# Side-chain replacements in a minibinder for a DCN1-like protein

A tryptophan sits among leucines and a methionine on the helical surface of this DCN1-like protein, with charged residues nearby. That patch was the site for a 67-residue, three-helix minibinder.

Target sequence: MLSFTWLLVRGVLLGDFTSSDSKEKDQRSLDINTAKCMLGLLLGKIWPLFPVFHQFLEQSKYKVINKDQWCNVLEFSRTINLDLSNYDEDGAWPVLLDEFVEWYKDKQMS

Starting binder: PPGLSRRERRRAEWLARLSPADRRLYRLMERAFDAGVKIQRQAKRAGRPGEAPSITIEVLKEMKKAQ

Modelled complex:
């Protein structure tokens, strides 16, 4: 598993810039509307909170989603209970997900 | 390795425990992001930036080839 990750990192570190399609300039973020659409297709049928998360993104100030946020959204969707009972504010989640959790908890209290 | 952040350690532990179905989903998500960034850049270079449904459809076409 880690060997596959190392092969990907090694390819980038060896500096093959002729593969500009996969290079760092454009690998870093998706525009927020594209991210919302793609997350809906990939997670919308398997993550019951996705419509609520989508609503959060619509009202948020985020303009892009980077790869770290993207991967953490997947991890969140597969490991955090729908009632958020096992979310850990000290668990080193990206700020975006801390904000979603606080927004959702606040919404539920109203 | 001792150089990993807490987030990287949590993710590594989660990845080690993935079901086969969730492992396929993880790989699909990674490919979708990379394809999305590539296609988004191509759309911007062609003067058609910010059309999320069109970019999403092109990502699906790209990924269909890989399945």
């Amino acid at each position: 598993m880690l060997s596959f990750t190392w092969l990907l990192v090694r390819g980038v570190l060896l500096g093959d810039f002729t593969s500009s399609d996969s290079k760092e300039k454009d690998q870093r973020s998706l525009d927020i509307n594209t991210a919302k659409c793609m997350l809906g297709l990939l997670l919308g049928k398997i993550w019951p909170l996705f419509p609520v998360f989508h609503q959060f993104l619509e009202q948020s100030k985020y303009k892009v989603i980077n790869k770290d946020q993207w991967c953490n959204v997947l991890e969140f969707s597969r490991t955090i209970n729908l009632d958020l009972s096992n979310y850990d504010e000290d668990g080193a989640w990206p700020v975006l997900l801390d904000e979603f959790v606080e927004w959702y908890k606040d919404k539920q209290m109203s | 390795p001792p150089g990993l952040s807490r987030r990287e350690r949590r993710r590594a532990e989660w990845l080690a425990r993935l079901s086969p179905a969730d492992r396929r989903l993880y790989r699909l998500m990674e490919r979708a992001f990379d394809a999305g960034v590539k296609i988004q850049r191509q759309a911007k270079r062609a003067g058609r930036p910010g059309e999320a449904p069109s970019i999403t459809i092109e990502v699906l076409k790209e990924m269909k080839k890989a399945q």

Every structure here was computed, and every verdict on binding was inferred from those models, with nothing measured. A script chose the replacements and applied them to the incumbent, meaning the best design so far.

## R6→Y

In the binder's first helix, R6 hydrogen-bonded to the backbone of target D90. Taken alone, the R6→Y variant was predicted to bind about as tightly as the starting design, which remained the incumbent. The tyrosine lay against target G91 and A92, perhaps making up for the lost bond.

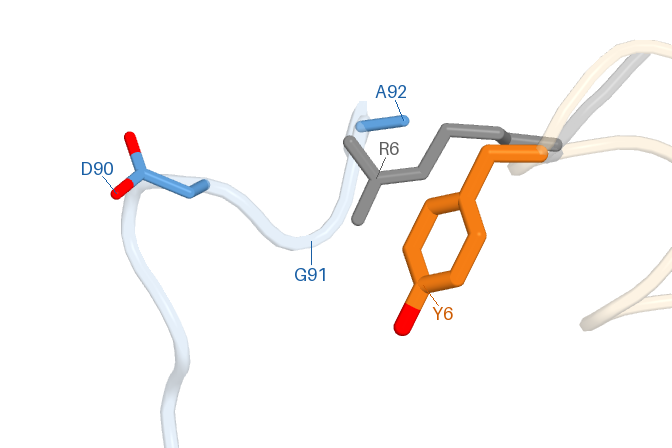
R6→Y near target D90, G91 and A92, with the old binder overlaid on the new pose (old side chain gray, new orange, target blue). Dashes in these pictures mark polar contacts in a single prediction; the discussion ignores those that don't recur across predictions.

## L18→A and A32→L

Binder L18, in a loop, had no lasting target contact, while A32 in helix 2 grazed target M38, L42 and W70. With both replacements, predicted binding rose, and this design became the incumbent.

L32 packed against all three residues, the pose shifted, and binder I39 reached target L8 and V12. The new nonpolar contacts may have helped, but neither replacement could be credited separately.

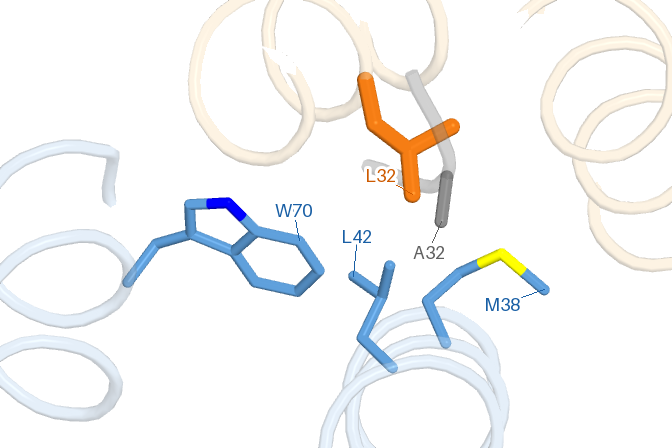
A32→L beside target M38, L42 and W70.

## R10→N and Y26→F

Binder R10 formed a salt bridge with target E75, hydrogen-bonded to N72 and the G91 backbone, and leaned on W93. Binder Y26, in helix 2, touched target C71 and L74. The design with both replacements matched the incumbent in the predictions and was not kept.

N10 lost the arginine's network, while F26 preserved the ring's packing. Binder R11 gained contact with target E75, possibly compensating.

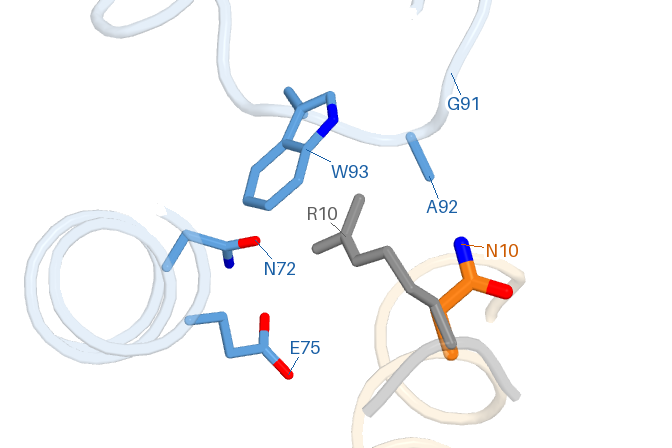
R10→N with target N72, E75, G91, A92 and W93.

## F33→W and I57→F

Binder F33, in helix 2, nestled between the target's R28–L30 loop and N66, K67 and W70. In helix 3, I57 rested on target C37, M38 and L41. When the pair was modeled, the complex was greatly destabilized.

The pose shifted, and W33 kept the same neighbors, but F57 came away from the target and binder D34 lost its salt bridge to target K67. Either larger ring may have been too bulky.

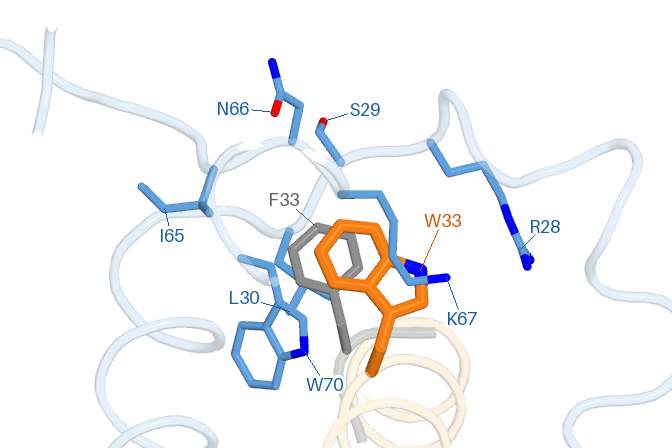
F33→W among target R28, L30, K67 and W70, with the old binder overlaid on the new pose.

## E30→Q

Binder E30, in helix 2, lay against target K67. In the models, the E30→Q variant seemed to bind about as strongly as the incumbent. Glutamine only brushed target K67 and C71, suggesting that the negative charge had contributed little.

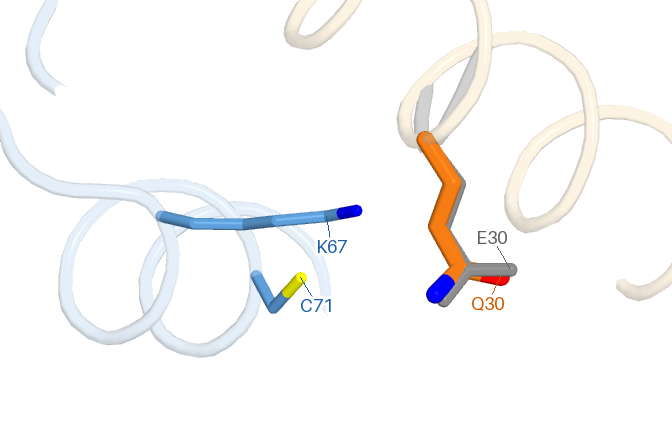
E30→Q near target K67 and C71.

## I55→R

Binder I55, in helix 3, packed against target F4, T5 and L8. On its own, I55→R was expected to bind less tightly than the incumbent. Arginine merely skimmed F4, which also lost contact with binder A46 and R48. A charged side chain probably suited this largely nonpolar patch poorly.

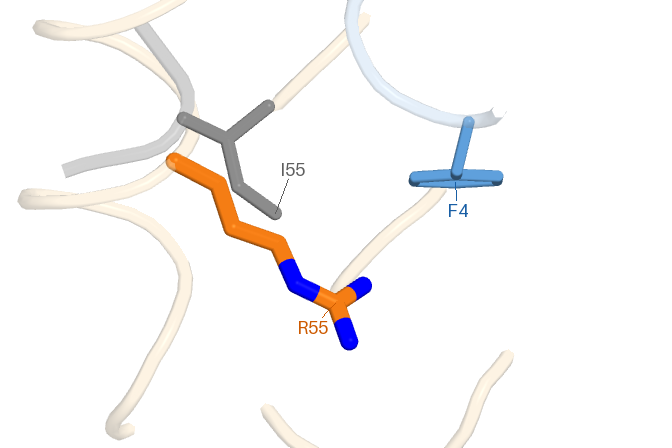
I55→R beside target F4.

## M29→Y and K64→I

Binder M29, in helix 2, sat on target L42, W70 and L74, while K64 in helix 3 scarcely reached target L41. Given both replacements, computed binding stayed level, and neither was kept.

Y29 added target L39 and L43, and I64 settled on L41. Binder L32 and I39 lost some packing, however, which may have canceled those gains.

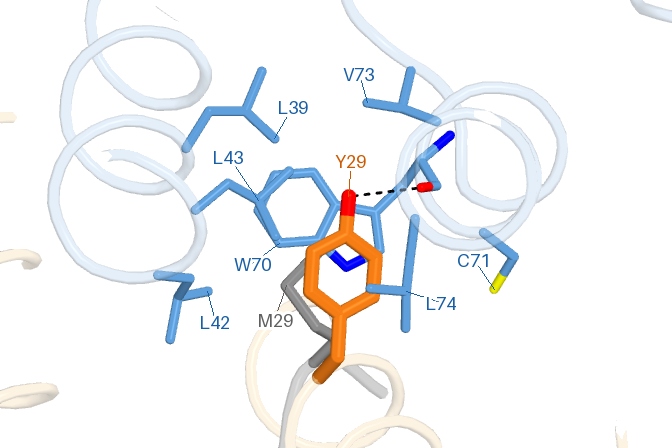
M29→Y among target L39, L42, L43, W70 and L74.

## Q42→Y and E51→M

Binder Q42, in helix 2, touched target L8 and F17, and E51 in helix 3 touched target F4. The doubly replaced binder was predicted to underperform the incumbent. Both new side chains kept the same partners, so the contacts did not explain the decline.

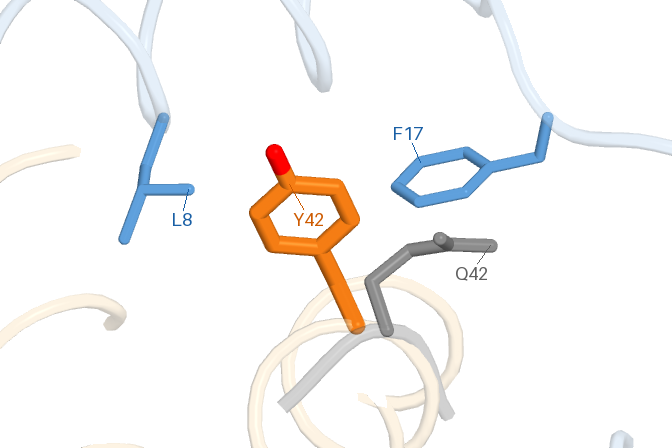
Q42→Y with target L8 and F17.

## R6→Q and L25→M

Binder R6 now formed a salt bridge with target D88 and also contacted D90 and A92. In helix 2, L25 rested on target L74. When these replacements were modeled, the stability of the complex was essentially unaffected.

Q6 lost the salt bridge but still bonded to the D90 backbone, and M25 stayed on L74. Both apparently served as adequate stand-ins.

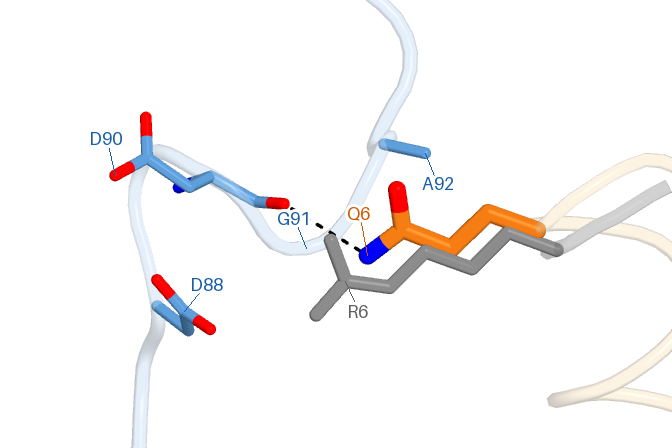
R6→Q near target D88, D90, G91 and A92.

## R11→T and K64→I

Binder R11, in helix 1, formed a salt bridge with target E75, and K64 grazed target L41. In the predictions, this variant appeared to bind more strongly than the incumbent, and both replacements were carried forward.

T11 hydrogen-bonded to E75, I64 lightly touched target M38 and L42, and binder V37 and R41 picked up target Q27. K64→I had brought no net gain alongside M29→Y, which hinted at a role for threonine, but neither replacement was tested alone.

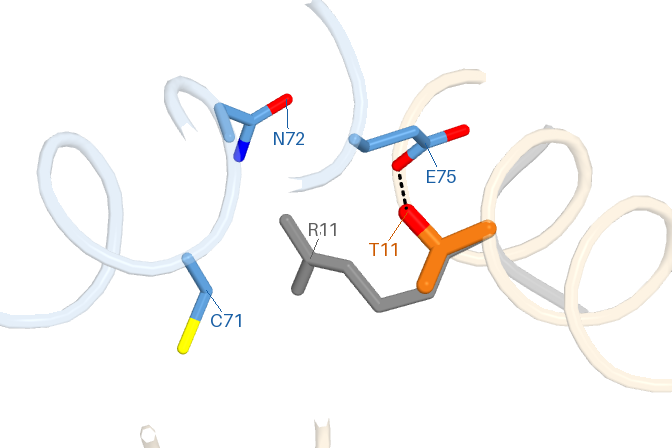
R11→T beside target C71, N72 and E75.

## R41→A

Binder R41, in helix 2, leaned on target Q27. Taken alone, the R41→A variant was predicted to bind about as tightly as the incumbent. Alanine made no consistent contact, so the arginine's packing had probably been worth little.

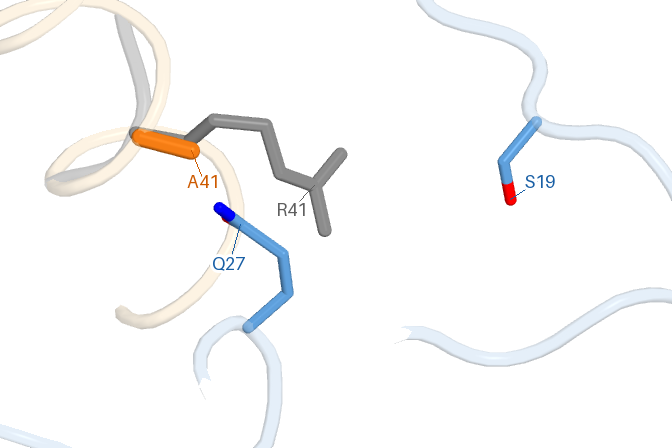
R41→A with target S19 and Q27.

## E30→D and I39→F

Along binder helix 2, E30 touched target K67 and I39 touched target V12. With the two replacements, predicted binding dropped.

D30 formed a salt bridge with K67, but F39 found no stable partner, and contacts with target Q27 and F17 disappeared. Lost packing may have outweighed the new charge pair, though the blame could not be assigned to one replacement.

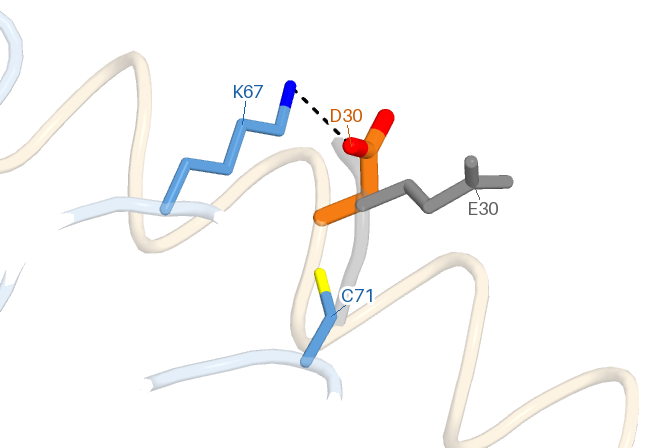
E30→D near target K67 and C71.

## Q42→N

Binder Q42 lay against target F17. The binder with Q42→N matched the incumbent in computed binding. The shorter amide no longer held on to the target, suggesting that this contact was dispensable.

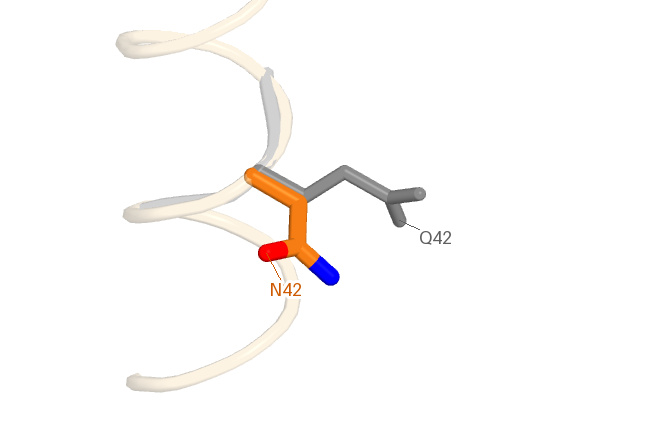
Q42→N, with the old binder overlaid on the new pose and no target residue close enough to draw.

## R6→Y and Q42→M

Binder R6 bonded to the backbone of target D90, and Q42 touched target F17. When both replacements were modeled, the complex was about as stable as before. Y6 again traded the hydrogen bond for packing on target G91 and A92, while M42 reached target L8 and F17. The extra nonpolar contact apparently offered no net advantage.

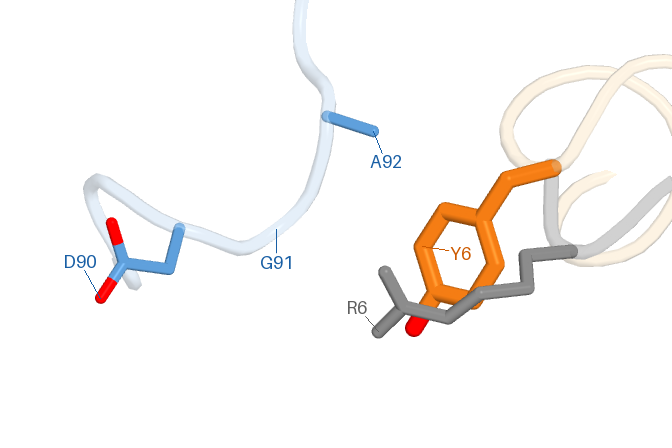
R6→Y beside target D90, G91 and A92.

## M29→L

Binder M29 packed against target L42, W70 and L74, and its backbone hydrogen-bonded to W70. The M29→L variant seemed, in the models, to bind about as strongly as the incumbent. Leucine preserved all these interactions, so hydrophobic character probably mattered more than exact shape.

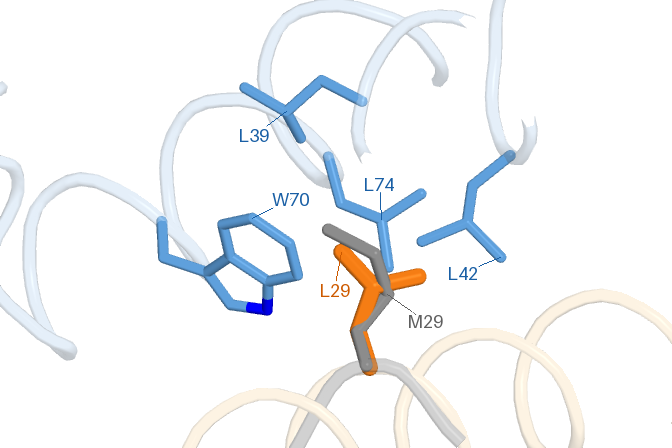
M29→L among target L39, L42, W70 and L74.

## L32→A

By now, binder L32 packed only against target L42. On its own, the L32→A variant was predicted to bind more tightly than the incumbent, and it took over.

The restored alanine just brushed target M38, L42 and W70. As the pose shifted, binder L28, T56 and I57 gained contacts with target L42, M38 and L41, respectively. A small side chain may have let both helices settle closer. The earlier gain could therefore have come from L18→A, or leucine's value could have depended on the surrounding sequence.

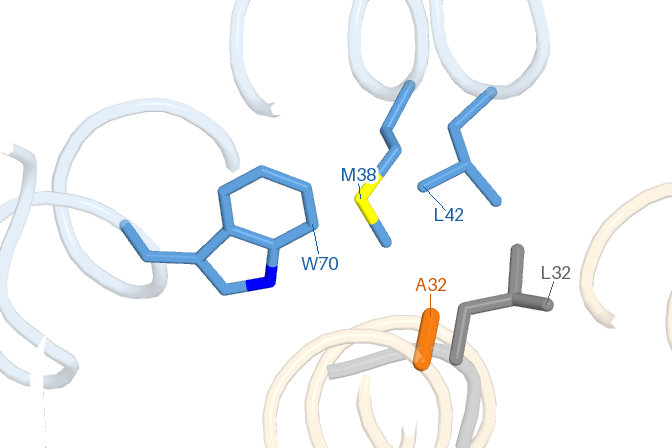
L32→A beside target M38, L42 and W70.

## K44→G

Binder K44, in helix 2, had no persistent target partner. Given K44→G, predicted binding stayed level, and the incumbent stood. Glycine had no partner either, and its tendency to loosen helices apparently cost little here.

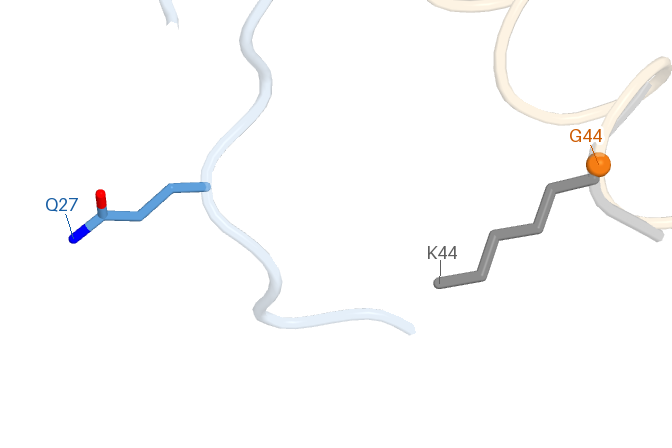
K44→G near target Q27.

## The best design: R11→T, L18→A and K64→I

The design that emerged from L32→A was the best overall. It carried three net replacements and ranked far above the start in predicted binding, with a confidently modeled interface.

Final binder: PPGLSRRERRTAEWLARASPADRRLYRLMERAFDAGVKIQRQAKRAGRPGEAPSITIEVLKEMIKAQ

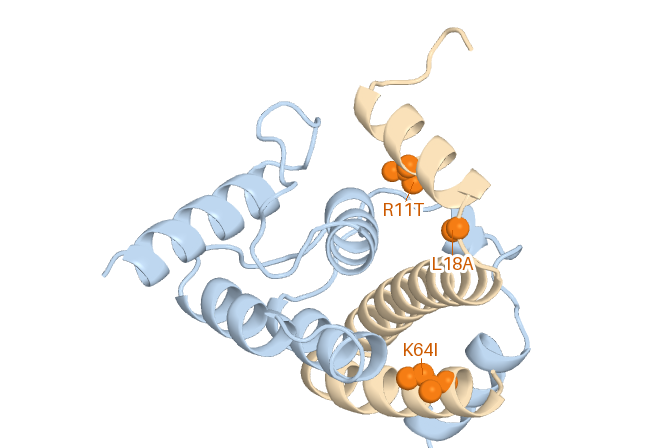
The final complex, with the target pale blue, the binder pale orange and side chains that differ from the start as orange spheres.

## What this target wants from a binder

The predictions favored a hydrophobic center. Binder F33 and M29 met target W70, while W14, L25 and Y26 covered target L74. Binder T56, I57, L60 and I64 lined the target helix running from T34 to L42. Position 29 accepted leucine as well as methionine, and position 32 did better with alanine than leucine in the only isolated comparison.

Around that center, the best model used complementary polar groups. Binder R7, R10, D22 and D34 paired with target D68, E75, R78 and K67, respectively, and T11 hydrogen-bonded to target E75. Most of these were never varied. Binder positions 6, 41 and 44 were forgiving.

The predictions argued against arginine in place of the nonpolar I55. They also disfavored three pairs that added aromatic bulk: Q42→Y with E51→M, E30→D with I39→F and, above all, F33→W with I57→F.